The target is a bacterial toxin of the RelE/ParE family, part of a type II toxin-antitoxin system.

Target sequence: MMASNLIWEEEAIDDRADYFEWLYQQNPKAAEDADQYIEDTVDLLIENPFLGKDSEIVSGVRVLIIKGLSLNVYYQEGHGTVKVLRVLHQSRNIAKLI

The binder is a 123-residue nanobody, with this starting sequence: QVQLQESGGGLVQAGGSLRLSCTASGRTRSTKYIGWFRQAPGKDREFVAAIRWRGSSTDNAGSVKGRFTISRDNAKNTVYLQMNSLKPEDTAVYYCAALILGRPRIESLYEYWGQGTQVTVSS

A model of the two together, with the target as the first chain:
């Protein structure tokens, strides 16, 4: 048991909603599948909080890559809690967004 | 910060039909599923059905499959539970609830709940 708690910051939930809306306009089924895949992939952090790598840009933040969707999950780990901060396209300038 | 209001409960004879409504307000954009649960007297609350808030996926418990249909009207921010071929064992307080994260059958993951509406099916 590696983490006792995983929480999504409000901005990360909003990021999911933005991505879902964008993809849903193009392909409703793909949007539903991708949203579930994002959540399932993030849930892996409960069992392995260090699955992502250290951010090279923002100290104290780790990055879990969702390669199939070109999304990065930015999170922090501390005191048995994983805190999901943002879910952003790999091209975004994270220094301004975190 | 989702508020939910159920309506449409009442007394109906066995074999009859009712349509329950669940109107959502507040920060509904983040909602993944709206689900229906029910609690009969002396029993644990149980999953009935769920629908993706901004999607088409639905999930129905085996005990109501083929008799209950869940649907959504996005313009009214309302989810419906159409209950047909009602039986006395369907008698319960019916709750709608909002899921932000997780799987729709898991009651403990639902963060926001309505106050409930009574459905009574007489023989």

Residues are numbered sequentially along each chain, without an antibody numbering scheme. The site is mostly helical and rich in acidic residues, including E10, D14, D18, E21, E32, D35 and E39. Among them lie the basic R16 and the hydrophobic I13, F20 and W8, the last on a strand. The nanobody approaches with all three of its binding loops, CDR1, CDR2 and CDR3.

All structures and binding effects described here are computed, not measured. Each variant is made from the working design, the best sequence so far, and compared with it.

## S30A and S56I

The first variant combines S30A in CDR1 with S56I in CDR2, and its predicted hold on the target is firmer than the starting design's. Binder residue 30 still grazes target I13, though no longer D14. Residue 56 keeps its backbone hydrogen bond to target E32, and neighbouring S57 gains one, while binder R54 loses its packing against target F20. Either mutation could be responsible, and both enter the working design.

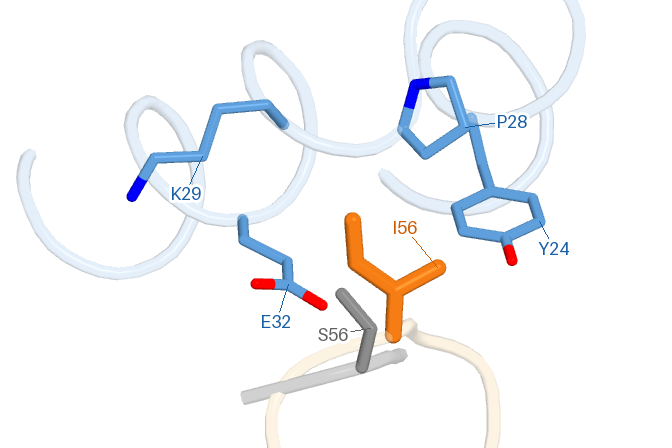
S56I near target Y24, P28, K29 and E32, with the old side chain in gray, the new one in orange and target residues in blue. Dashes in these pictures mark polar contacts in a single prediction; a bond that most other predictions lack is treated as absent in the text.

## I56F and G102H

Following I56F in CDR2 and G102H in CDR3, the target is expected to be bound far worse. The working design makes backbone hydrogen bonds from these positions to target E32 and E39, but the variant cannot be placed reliably on the target. Either ring might crowd a close backbone approach, and neither is kept.

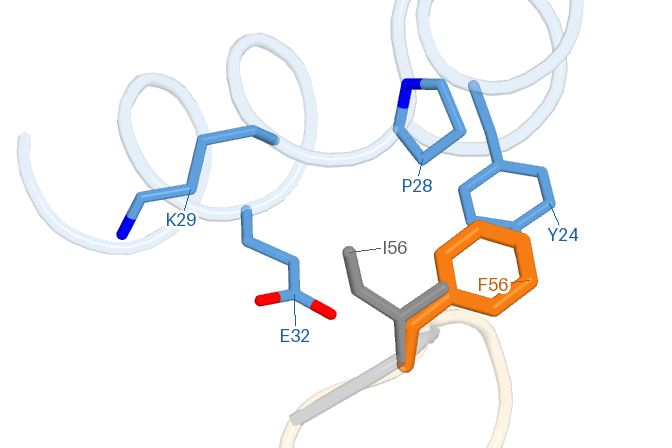
I56F near target Y24, P28, K29 and E32, with the variant laid onto the earlier design's pose.

## I56V

If I56V is made, predicted binding is poorer. Valine is one carbon shorter than isoleucine and preserves the backbone hydrogen bond to target E32. The contacts therefore do not explain the loss, and I56 stays.

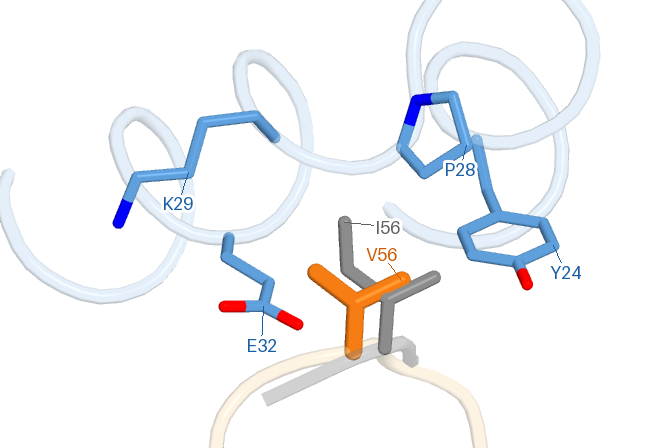
I56V beside target Y24, P28, K29 and E32.

## R27S

With R27S in CDR1, the modelled binder binds more loosely. The arginine lies against target E10 and forms salt bridges with E10 and D14, whereas the short, neutral serine makes no lasting contact. New packing of binder R54 against target F20, and of I56 against target K29, apparently cannot replace those charge pairs. R27 is retained.

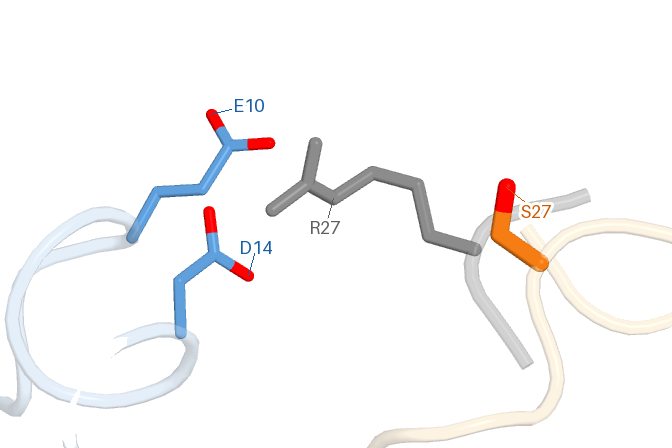
R27S with target E10 and D14.

## R27K and R54K

Were the binder to take on R27K in CDR1 and R54K in CDR2, the predicted result would be a large loss of binding. The salt bridges from R27 to target E10 and D14, and from R54 to target E21, give way to an uncertain binding mode. Lysine keeps the charge but lacks arginine's broad, flat hydrogen-bonding group, so charge alone may be insufficient at one or both positions. Both arginines stay.

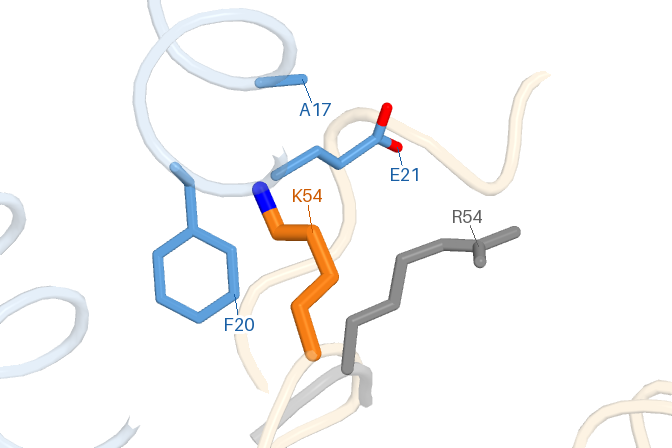
R54K near target A17, F20 and E21, with the variant superposed on the earlier design's pose.

## E111D

After E111D in CDR3, the binder is predicted to hold on more tightly. Neither side chain makes a persistent contact with the target. Elsewhere, binder I100 gains a backbone hydrogen bond to target R16, and binder K32 no longer sits close to that like-charged residue, although a salt bridge from binder R103 to target D40 is lost. The shorter side chain may act indirectly, by adjusting how the loop sits. D111 joins the working design.

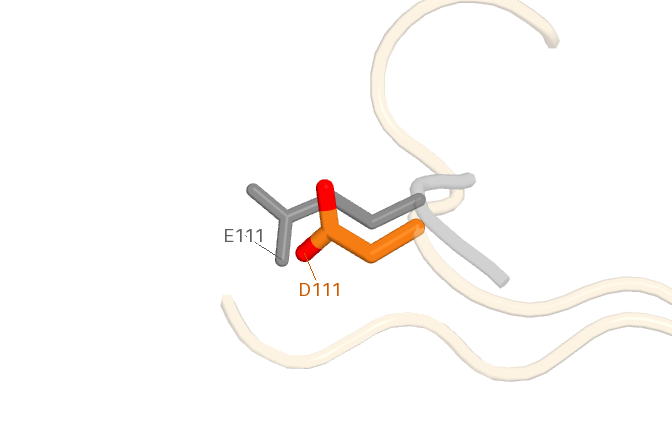
E111D, with no target residue close enough to be drawn.

## A30S and I56S

Restoring both original serines, through A30S and I56S, gives a looser predicted hold than the working design's. Binder A30 by now makes a backbone hydrogen bond to target R16, whereas S30 only brushes I13. S56 keeps its backbone bond to target E32, but the backbone bonds from binder R54 to target Y24 and from S57 to E32 disappear. The nonpolar pair seems to seat the loops better, and it remains.

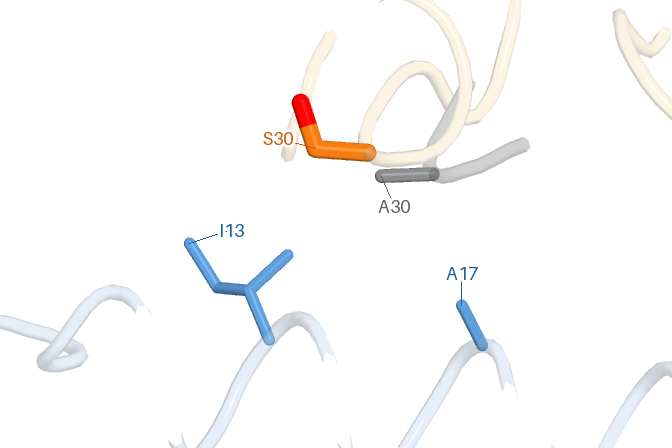
A30S beside target I13 and A17.

## S57R and L101M

Following S57R in CDR2 and L101M in CDR3, the target is expected to be bound much worse. R57 keeps the backbone bond to target E32 and rests against it, but loses serine's additional hydrogen bond and forms no salt bridge. M101 retains leucine's contacts with target W8 and E39 but not R16, and binder I100 also loses its bond to R16. Binder R27 gains a hydrogen bond to the backbone of target E10. The two mutations cannot be judged separately, and both are dropped.

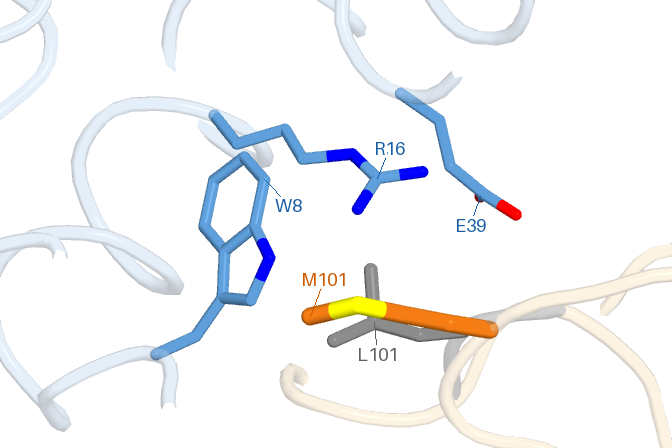
L101M with target W8, R16 and E39.

## R54P and L101M

If R54P in CDR2 is paired with L101M, binding is likely to be far poorer. Proline touches target F20 but gives up arginine's packing and salt bridge with E21, along with the backbone bond to Y24. M101 lies against target W8 and I13, leaving R16 and E39. Binder I100 loses I13, and binder K32 again approaches target R16. Lost charge, a stiffened loop and altered CDR3 packing could all contribute. The working design is unchanged.

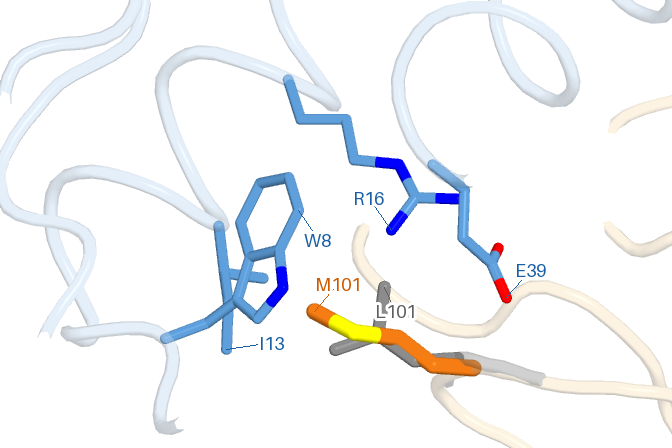
L101M among target W8, I13, R16 and E39.

## R52S

With R52S in CDR2, the binder is predicted to bind much more loosely. R52 lies along target E32 and forms a salt bridge with D35, while serine offers only a hydrogen bond to E32. The disturbance reaches the other loops: binder I100 loses its bond to target R16, L101 loses target E39, and K32 comes close to R16. This single mutation suggests that the long, positive side chain helps position the whole interface, and R52 stays.

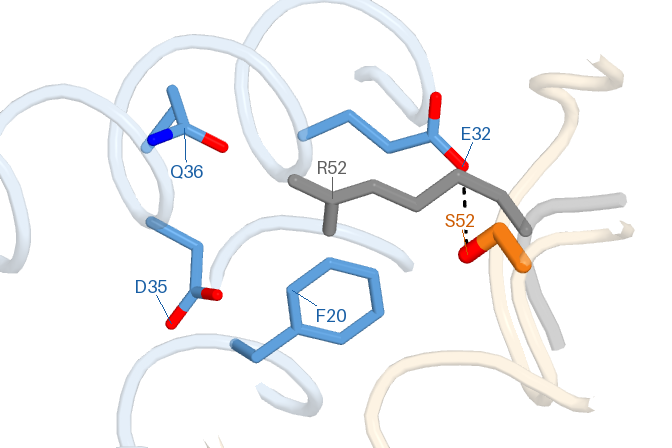
R52S near target F20, E32, D35 and Q36.

## R52T and S57E

Were the binder to acquire R52T and S57E, both in CDR2, the model predicts a severe loss of binding. No dependable arrangement of the complex emerges. Threonine removes the charge that pairs with target D35, while glutamate puts a negative charge where S57 hydrogen-bonds to the acidic target E32. Both are plausible liabilities, and neither is carried forward.

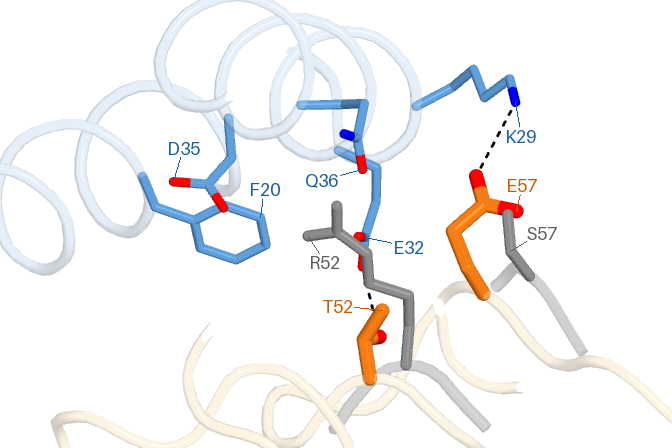
S57E and R52T near target F20, K29, E32, D35 and Q36.

## G55L

After G55L in CDR2, the computed hold is far looser. G55 only skims target Y24 and E32, yet with leucine the model finds no convincing fit. Glycine may be needed because there is little room here, or because the loop requires backbone angles that other residues disfavor. It is retained.

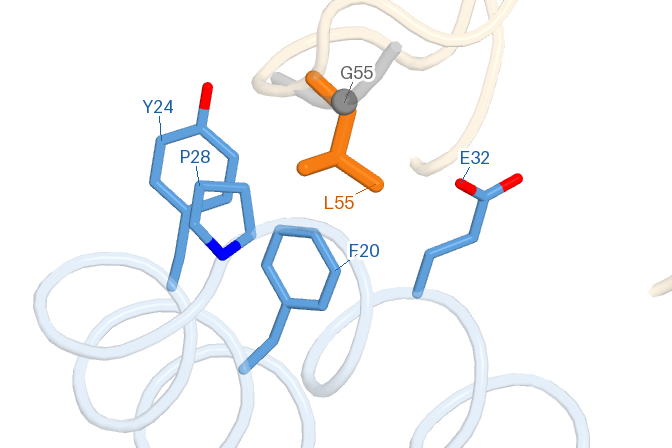
G55L near target F20, Y24, P28 and E32.

## K32F

Judged against the working design, the variant with K32F in CDR1 has a much weaker predicted hold. Binder K32 hydrogen-bonds to target Q36 and forms a salt bridge with E39. Phenylalanine can do neither, and the variant's placement becomes uncertain. This polar patch appears to need lysine's charged tip, so K32 stays.

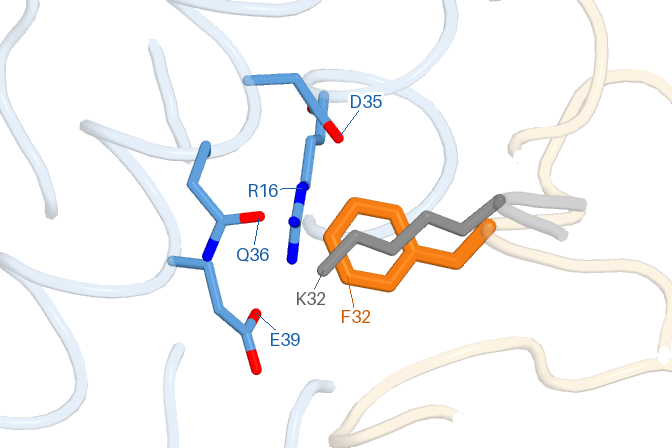
K32F with target R16, D35, Q36 and E39.

## R54N and G102H

Following R54N and G102H, the target is predicted to be bound far worse, and no reliable complex is obtained. Asparagine lacks the reach and charge with which R54 engages target E21, and histidine adds bulk where the G102 backbone meets target E39. Both variants containing G102H fare badly, but each has a second mutation, so histidine remains only a suspect. The pair is discarded.

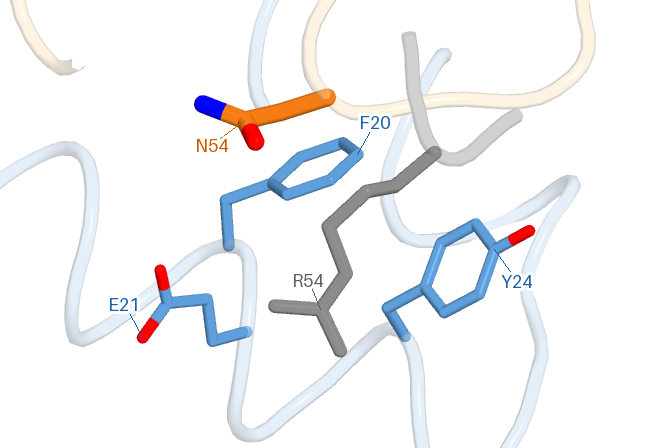
R54N beside target F20, E21 and Y24.

## R27K and R54Q

If R27K is combined with R54Q, predicted binding is poorer. K27 forms salt bridges with target E10 and D14, where the working design's R27 currently pairs only with D14. Q54 merely brushes target F20, E21 and Y24, losing arginine's salt bridge and backbone bond. The contacts point to position 54 as the likelier cause. The loss is milder than with R27K and R54K, which again suggests that charge alone does not account for position 54. Both arginines remain.

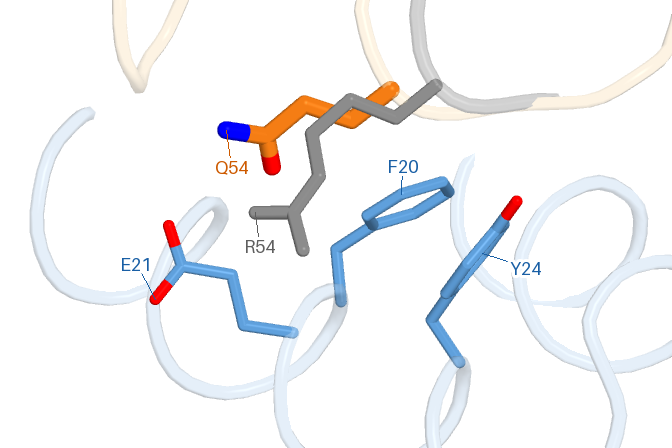
R54Q beside target F20, E21 and Y24.

## I56G

With I56G, the modelled binder binds more loosely. Glycine loses the backbone bond to target E32 and only grazes it. Binder R29, R52 and R54 gain packing against target A17, D35 and F20 respectively, but R54 loses its bond to Y24, and binder I100 loses both I13 and R16. Since valine also falls short, isoleucine's larger branched side chain may help hold CDR2 in shape. I56 is kept.

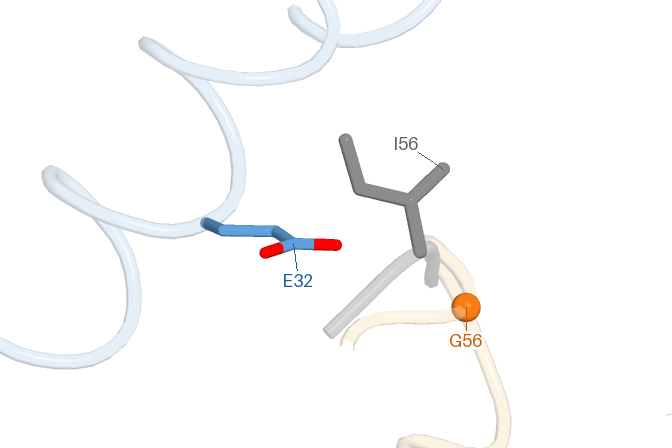
I56G near target E32, with the old binder laid onto the new pose.

## G55R

Were the binder to take on G55R, the expected result would be a large loss of binding. Glycine's light contacts with target Y24 and E32 are replaced by no well-defined binding mode, even though arginine's charge might suit the acidic surroundings. Leucine and arginine differ in chemistry but share an outcome, implicating size or backbone geometry. G55 stays.

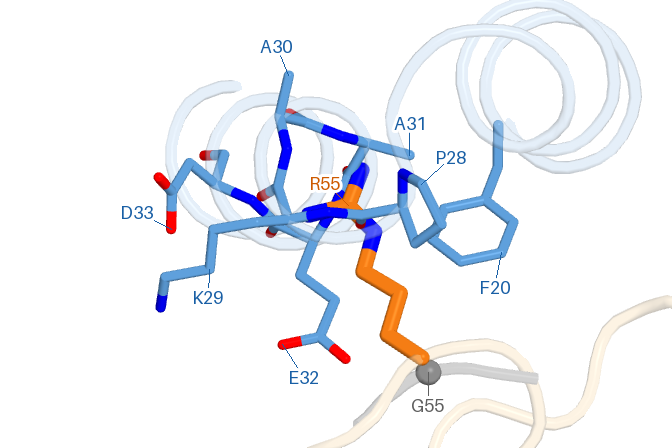
G55R near target F20 and P28 to D33, with the variant laid onto the earlier design's pose.

## A30I

After A30I in CDR1, the binder is predicted to hold on more tightly. Isoleucine preserves the backbone bond to target R16 and adds packing against I13, a hydrophobic match that probably explains the gain. Binder R29 also settles against target A17, while R54 exchanges its backbone bond to target Y24 for packing against F20. I30 enters the working design.

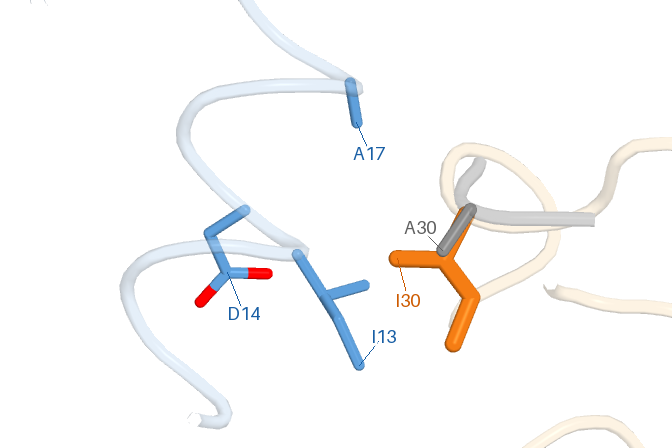
A30I with target I13, D14 and A17.

## K32G

Judged against this working design, the K32G variant's predicted hold is far looser. Removing the side chain eliminates the groups that bond to target Q36 and E39, and the model cannot settle on a placement. Glycine and phenylalanine both fare badly here, which suggests that the missing polar interactions matter more than size. K32 is retained.

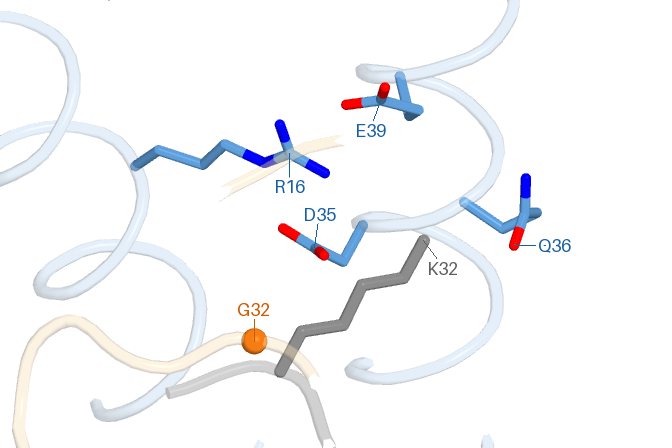
K32G with target R16, D35, Q36 and E39.

## What the target favors

The best design carries S30I, S56I and E111D relative to the start. Its interface is modelled with confidence, and its predicted binding is far better than the starting design's.

Final sequence: QVQLQESGGGLVQAGGSLRLSCTASGRTRITKYIGWFRQAPGKDREFVAAIRWRGISTDNAGSVKGRFTISRDNAKNTVYLQMNSLKPEDTAVYYCAALILGRPRIESLYDYWGQGTQVTVSS

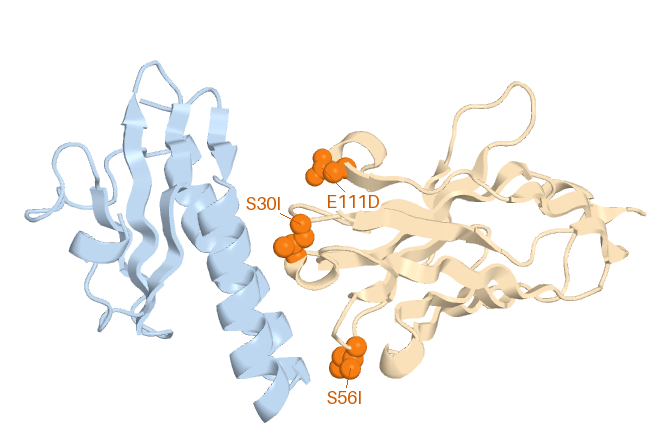
The final complex, with the target in pale blue, the binder in pale orange and side chains that differ from the start as orange spheres.

The predictions favor long, positive binder side chains facing the target's acidic residues. Single mutations support R27 against E10 and D14, K32 against Q36 and E39, and R52 against E32 and D35. Binder R29 pairs with D14, D18 and E21, although it is never varied. Arginine is also preferred at 54, where it finally lies against target F20 and Y24, but its replacements all come with other mutations.

Between these charges, the predictions favor hydrophobic packing: binder I30 and I100 against target I13, and L101 against W8, R16 and E39. Isoleucine is the best residue tried at 56, and aspartate is preferred to glutamate at 111, apparently indirectly. Backbone hydrogen bonds complete the interface, from binder I30 and I100 to target R16, I56 and S57 to E32, and G102 to E39.

The changes most clearly disfavored are removing the charge at binder positions 27, 32 or 52, putting a large side chain at 55, and shortening I56. On the weaker evidence of paired mutations, the predictions also favor leaving S57, L101 and G102 as they are.